# Fitting a nanobody to a DUF7668 domain

This site on a DUF7668 domain-containing protein poses a problem of mixed chemistry. Its strands expose hydrophobic side chains, with acids and arginines among and around them. A binder has to cover the nonpolar surface while offering partners to any charges it cuts off from water.

The target sequence is: MTQPDDIVPVQRNEDREQVVPSAWRPTIAAIVAAFRDGDFALERGIADVSLRASIDGAWLSDNVAAYGGTLDTLPPETWWTSVYVWMGEWWEVLVDLFTVEEGRSDLVLFLRVRERASKYEFEVTSLHVP

The starting nanobody is: QVQLVESGGGVVQPGRSLRLSCAASGSTDSILFMGWYRQAPGKQRELVASIRVSVGDPNYADSVKGRFTISRDNSKNTMYLQMNSLKPEDTAVYYCYAYVYNPNASRRDRLDKYWGQGTQVTVSS

Predicted starting complex, target first:
């Protein structure tokens, strides 16, 4: 029986998606907070976080604008529905986003995570309705 | 349901190239990721490459970087793996896979994984 307050560990499970690990949640929340503040290019910088070279902040901002609404900070509820999956050398992470107007929205933040030198590197790869 | 059909495997000499195809059919609108795994006899299945369907963002296992290129043609729902500078250690059955997003499922059922039947690649002199 899983205890609700337990630390959720990082696992390399290729067979199924799992709940986003506790260790990644502060960094993910910081990314969303930056986007809420209008910093879609992450110009202020977040340790170990980058945008994938094939995307830029304007594209991410446009996706939010096309969806409509105002991004909110990530509430704890996101961790009940957000998932990650091990791809063999990296993880793909899908984070359910919230807007002030709706609560839980159809928008998903996509991240790629790699473990390097005993720490995690986070790469924003998309933000859209899948 | 999504069906994946691989083609393009064969026997080639070291240093030559092959191009694999993976045609997707069925309910393809919600495919998020597609890619390739491979399995050599007596070895565990290993990642080769994946691509984000919506934006064409490829990613590769370290063992194939610089030699293999994954791409796709949205108009044909077909993914490709261009394999250059083939080595005997690339010999394997190559499996196409896809992750399909399920917007109405509970958290444990958000991603459905599908596999193709496999196509044999043999690199030998």
């Amino acid at each position: 029986m899983t205890q609700p307050d337990d630390i959720v560990p990082v696992q390399r499970n290729e067979d199924r998606e799992q709940v986003v690990p506790s260790a990644w949640r502060p960094t993910i929340a910081a990314i969303v907070a930056a986007f809420r503040d209008g910093d879609f290019a992450l110009e202020r910088g977040i340790a170990d976080v980058s945008l994938r070279a094939s995307i830029d902040g304007a594209w991410l901002s446009d996706n939010v604008a096309a969806y409509g609404g105002t991004l909110d900070t990530l509430p704890p509820e996101t961790w009940w529905t957000s998932v990650y999956v091990w791809m063999g050398e990296w993880w793909e992470v899908l984070v359910d986003l919230f807007t002030v107007e709706e609560g839980r929205s159809d928008l998903v933040l996509f991240l790629r995570v790699r473990e390097r030198a005993s720490k995690y590197e986070f790469e924003v790869t998309s933000l859209h309705v899948p | 349901q999504v069906q994946l059909v691989e083609s393009g495997g064969g026997v080639v000499q070291p240093g030559r190239s092959l191009r694999l195809s993976c045609a997707a059919s069925g309910s393809t609108d919600s495919i998020l990721f597609m890619g390739w795994y491979r399995q050599a006899p007596g070895k565990q299945r290993e990642l080769v490459a994946s691509i984000r369907v919506s934006v064409g963002d490829p990613n590769y296992a370290d063992s194939v970087k610089g030699r293999f290129t994954i791409s796709r043609d949205n108009s044909k729902n077909t993914m490709y793996l261009q394999m250059n500078s083939l080595k005997p250690e690339d010999t394997a059955v190559y499996y196409c896979y896809a992750y399909v997003y399920n917007p109405n499922a509970s958290r444990r059922d958000r991603l459905d994984k599908y596999w193709g039947q496999g196509t044999q690649v043999t690199v030998s002199s």

All structures and binding outcomes here come from prediction rather than measurement. Residues are numbered sequentially along each chain, not by an antibody scheme. Each design is made from, and compared with, the best so far, called the baseline.

## The CDR1 and CDR2 side of the interface

Put simply, S50Y+D57Y+Y101I is predicted to make this binder stick to the target far less tightly. In CDR2, Y50 gains packing and hydrogen bonds with target W90 and E92. However, binder D57 forms salt bridges with target R52 and R112, and neutral Y57 trades these for packing against target I55. In CDR3, Y101 covers target L94 and P130, while I101 reaches only P130. The losses appear to outweigh the gains, and the starting nanobody remains the baseline.

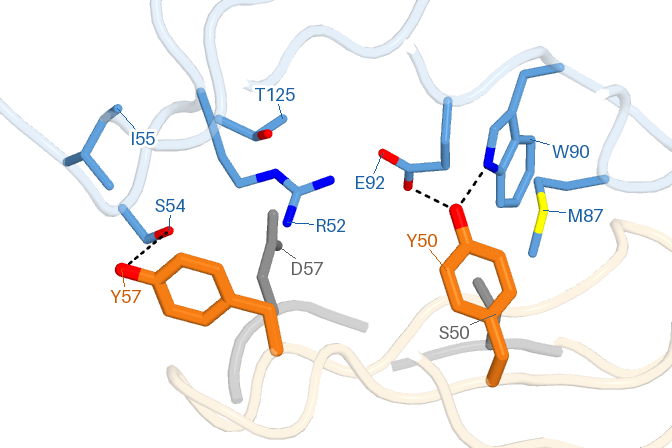
D57Y and S50Y near target R52, I55, W90 and E92, with old side chains gray, new ones orange and target residues blue. Here and below, any dashes link polar atoms that lie close in one sampled model; the description keeps to bonds found in a majority of the models.

If L32W+N59M+Y101S goes ahead, the baseline is expected to be the better binder by far. In the baseline, L32 of CDR1 rests on target F110, while binder N59 lies against target W90 and R112 and hydrogen bonds to R114. The mutant cannot be placed reliably, so its contacts are unknown. Added bulk at 32, lost polarity at 59 and the missing ring at 101 are all possible causes.

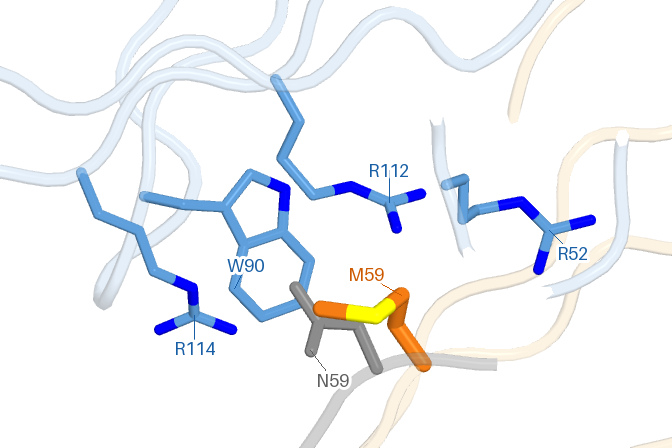
N59M beside target R52, W90, R112 and R114.

Computed for L32I+F33S: weaker binding to the target. Binder F33 lies against target E92 and L94, whereas the small serine finds no lasting partner. Binder I32 leaves target F110 and only grazes L94 and P130. Together, the mutations seem to strip CDR1 of the nonpolar surface that covers these strands.

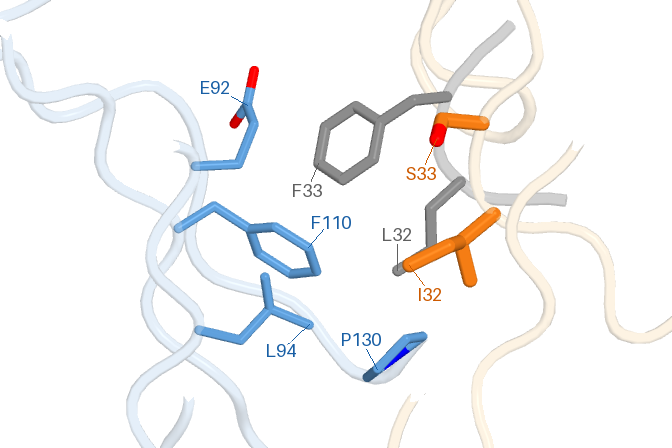
L32I and F33S with target E92, L94, F110 and P130.

## CDR3 and the target's strands

Here's the takeaway for Y99L+R107V+L111Y: predicted binding deteriorates sharply. Binder Y99 covers target V85 and M87 and hydrogen bonds to the backbone of E14, but leucine merely brushes V85. Shortening binder R107 to valine keeps target T81 and gives up V19 and W80. Binder Y111 adds packing against target V83 and L94, although the backbone hydrogen bond to E17 goes.

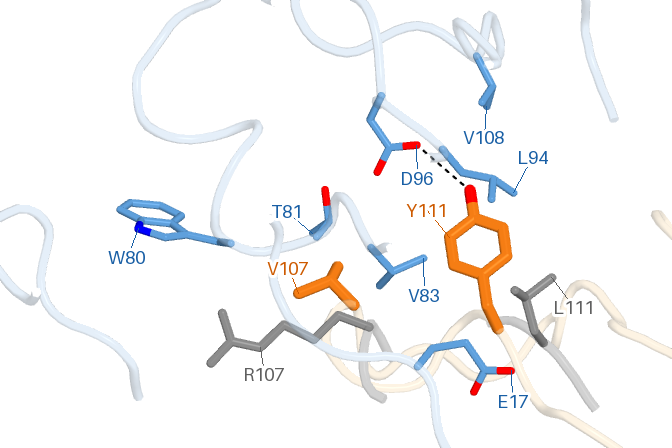
L111Y and R107V among target E17, W80, T81, V83 and L94.

In short, S54T+Y99N makes the modelled binder hold on much less tightly. Binder position 54 only skims target H128, whether it is serine or threonine. Binder N99 loses the tyrosine's packing and hydrogen bond, keeping just a faint contact with target M87. The likely lesson is that neither leucine nor asparagine can span the hydrophobic patch and reach the E14 backbone, though neither mutation is tested alone.

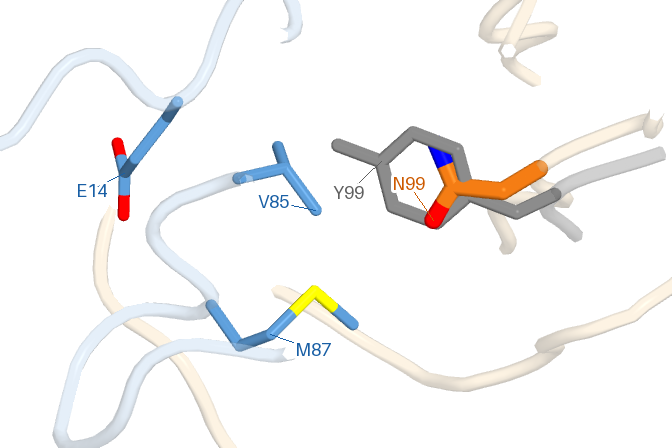
Y99N with target E14, V85 and M87.

## The charged rim of the site

With L32I+D57T+D109E, the baseline is predicted to remain the better binder. Binder T57 still touches target R52 but has no charge to pair with R52 or R112. Binder E109 loses the backbone hydrogen bond that D109 makes to target E17, and I32 again sits only loosely on the strands. Even conservative mutations can disturb a contact.

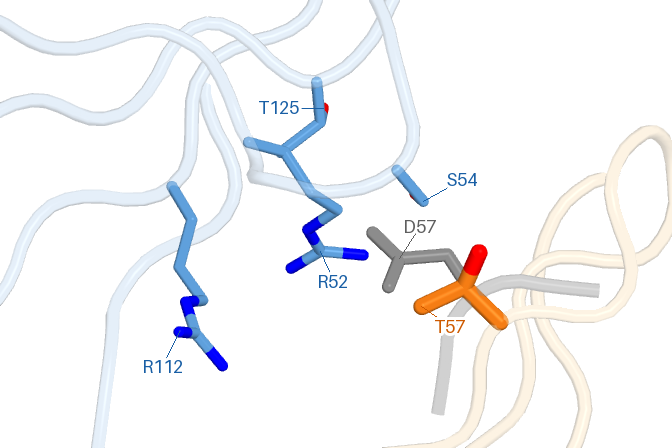
D57T near target R52, S54, R112 and T125.

Computed for F33H+D57E: much weaker binding. No dependable bound arrangement emerges. Histidine puts a more polar ring where binder F33 meets target L94, and glutamate lengthens the acid that pairs with target R52 and R112. Either could matter, but there are no new contacts to judge by.

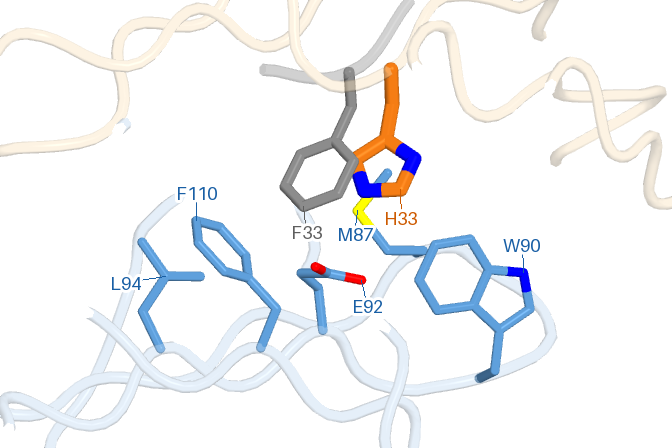
F33H with target M87, W90, E92, L94 and F110.

The takeaway for S50K+S54A+R110G is that predicted binding deteriorates greatly. The two binder serines make only marginal contact in the baseline. Binder R110 does more, forming a salt bridge with target D96, packing against V83 and hydrogen bonding with E17 and T81, though it lies near the like-charged target R104. The mutant's placement is uncertain, so the loss of that arginine cannot be separated from the arrival of a long, charged lysine beside target M87 and W90.

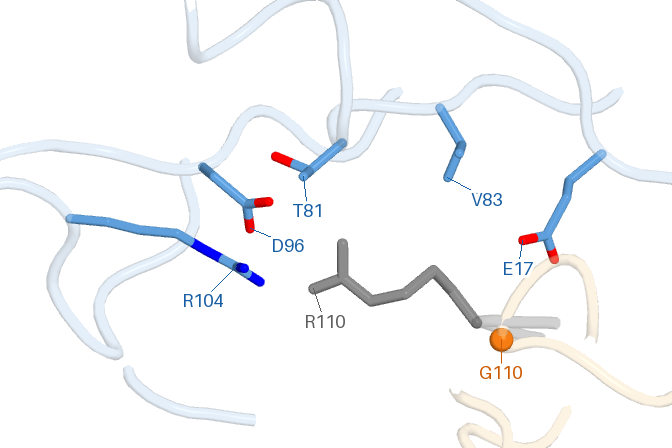
R110G, with the variant laid onto the baseline's pose, near target E17, T81, V83, D96 and R104.

Put simply, S50L+D57E+R107Y is expected to loosen the binder's hold severely. The mutations enlarge the small residue facing target W90, lengthen the acid at 57 and replace the arginine that lies along target V19, W80 and T81. Again the complex cannot be modelled with confidence, which leaves the cause open.

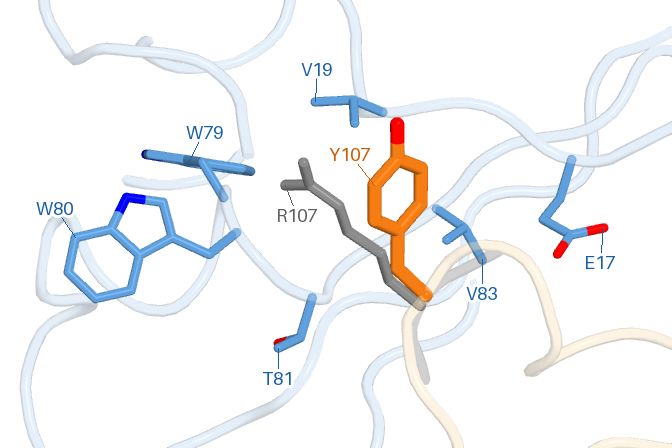
R107Y among target E17, V19, W79, W80, T81 and V83.

## The binder's arginines

If S50T+R108S goes ahead, the baseline is roughly matched in predicted binding. Binder T50 packs against target W90, which serine hardly reaches. Binder S108 removes a positive charge from beside target R16 and makes little contact itself. Both changes look chemically helpful, yet together they bring no clear gain and are not carried forward.

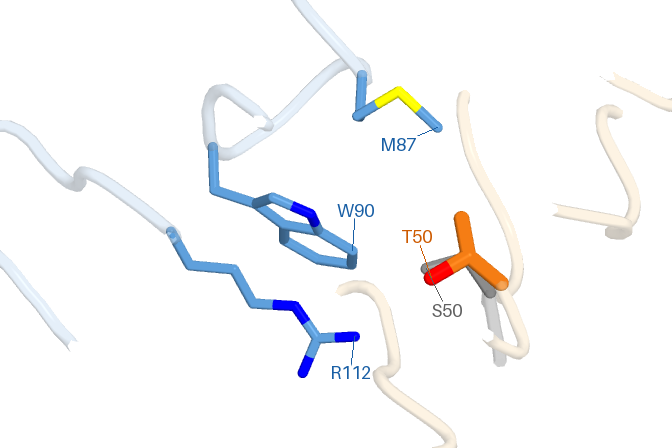
S50T beside target M87, W90 and R112.

Computed for D57E+R110H+K113R: weaker binding to the target. Binder E57 keeps both salt bridges, so glutamate can fit here, and R113 gains a bridge to target D15. Binder H110 retains the hydrogen bonds to target E17 and T81 but loses D96 and V83, while binder R107 comes away from target W80. The cost may lie in this stretch of CDR3, but no mutation is isolated.

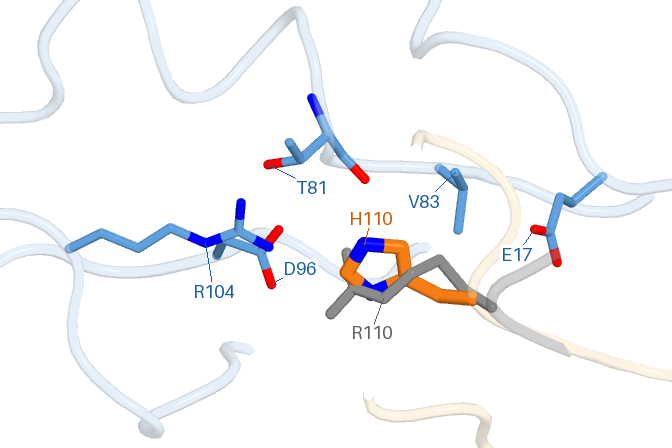
R110H with target E17, T81, V83, D96 and R104.

Here's the takeaway for R52A+R110G: predicted binding improves, and this design becomes the baseline. Binder R52 pairs with target E92 and contacts F110 and T125, and alanine keeps none of this. Binder G110 retains only a glancing contact with target E17. Elsewhere, binder N104 and A105 gain backbone hydrogen bonds to target R104, and binder S54 bonds to target H128.

Why might losing salt bridges help? Each removed arginine also sits near a target arginine, binder 52 by R112 and binder 110 by R104. Relief of repulsion, along with a glycine that lets CDR3 resettle, is a plausible explanation. R110G is also part of the much weaker S50K+S54A+R110G, so the accompanying mutations evidently matter.

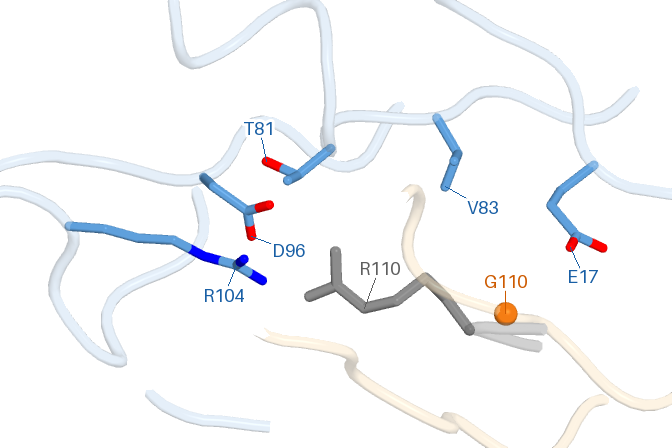
R110G beside target E17, T81, V83, D96 and R104.

## CDR2, the basic cluster and the target's C-terminus

Put simply, S54F+N59D makes this binder stick more tightly in the prediction, and both mutations are carried forward. Where neutral N59 offers packing and a hydrogen bond, binder D59 forms salt bridges with target R52, R112 and R114 and still rests on W90. An acid suits this basic cluster, although binder D57 gives up its own bridge to R112. Binder F54 exchanges a hydrogen bond to target H128 for packing against H128 and W59. Either mutation could supply the gain.

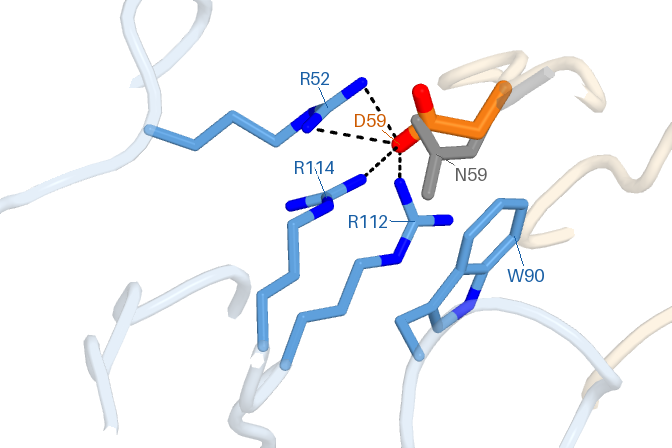
N59D with target R52, W90, R112 and R114.

If A52R+F54Q+V55I goes ahead, the baseline is predicted to be outperformed, so this design replaces it. Binder I55 settles against target W59 and S126, which the shorter valine only grazes. Binder Q54 leaves target W59 but hydrogen bonds to H128 and packs against P130. The restored binder R52 regains its salt bridge with target E92, despite lying near target R52 and R112. Perhaps the acid now at binder 59 makes that positive charge easier to accommodate.

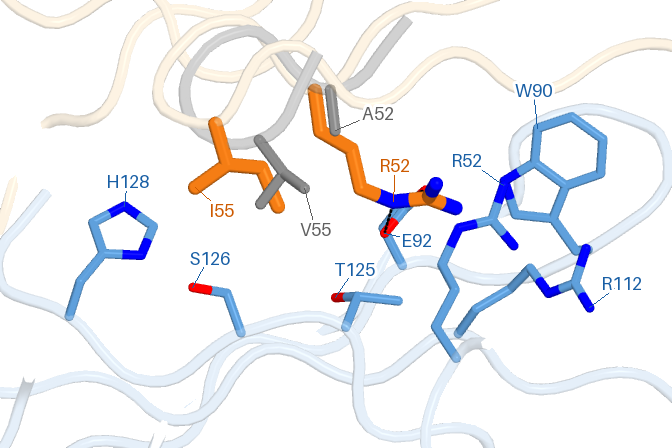
V55I and A52R near target R52, E92, R112, T125, S126 and H128.

Computed for P58V+Y101A: far weaker binding, so the baseline stands. Binder V58 loses the backbone hydrogen bond that proline makes to target R52, and A101 leaves target L94 and P130 without the tyrosine ring. Isoleucine, serine and alanine at 101 all appear in much weaker designs. This suggests that the ring matters, although other mutations accompany each replacement.

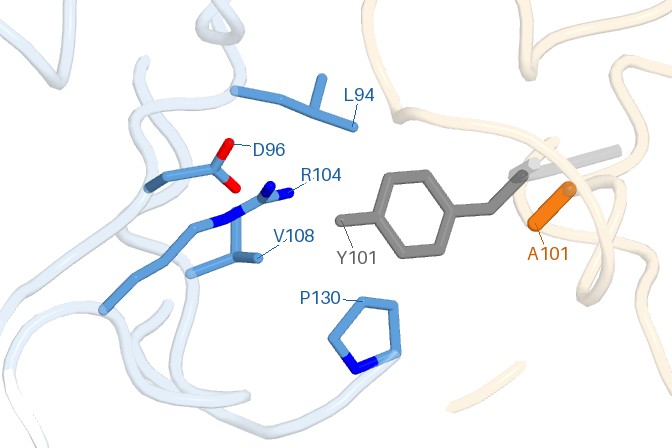
Y101A with target L94, D96, R104, V108 and P130.

## What the target wants from a binder

The best design overall carries S54Q+V55I+N59D+R110G, with binder position 52 back to arginine. It has a confidently modelled interface and is predicted to bind far better than the starting nanobody.

Its sequence is: QVQLVESGGGVVQPGRSLRLSCAASGSTDSILFMGWYRQAPGKQRELVASIRVQIGDPDYADSVKGRFTISRDNSKNTMYLQMNSLKPEDTAVYYCYAYVYNPNASRRDGLDKYWGQGTQVTVSS

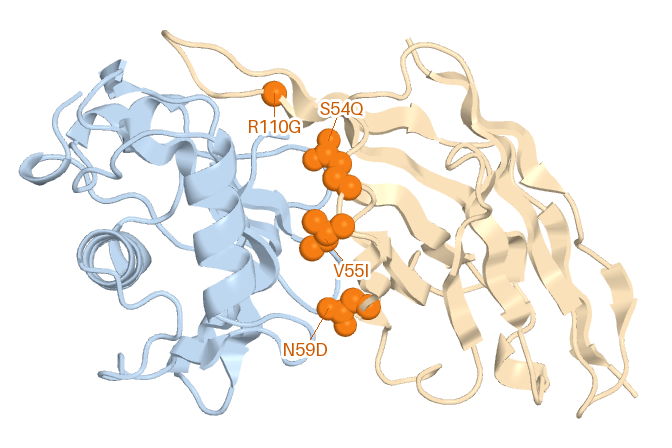
The whole final complex, with the target pale blue, the binder pale orange and side chains that differ from the start as orange spheres.

Over the target's strands, the predictions favor aromatic side chains: binder F33 and Y101 on target L94, and binder Y97 and Y99 around target M87. The unmutated framework residues Y37 and L47 also meet M87.

In CDR2, they favor acids at 57 and 59 facing the target's arginines, with proline between them. Isoleucine at 55 reaches target W59, and glutamine at 54 offers target H128 a hydrogen bond. In CDR3, glycine at 110 accompanies a rearranged loop, in which binder D109 pairs with target R104 and binder L111 covers target V83 and V85.

The predictions disfavor designs that shrink the rings at binder 33, 99 or 101, neutralize 57 or put a large residue at 50, though each warning rests on combined mutations. Binder arginines need individual judgment, because on this target a side chain that reaches an acid can also land beside another arginine.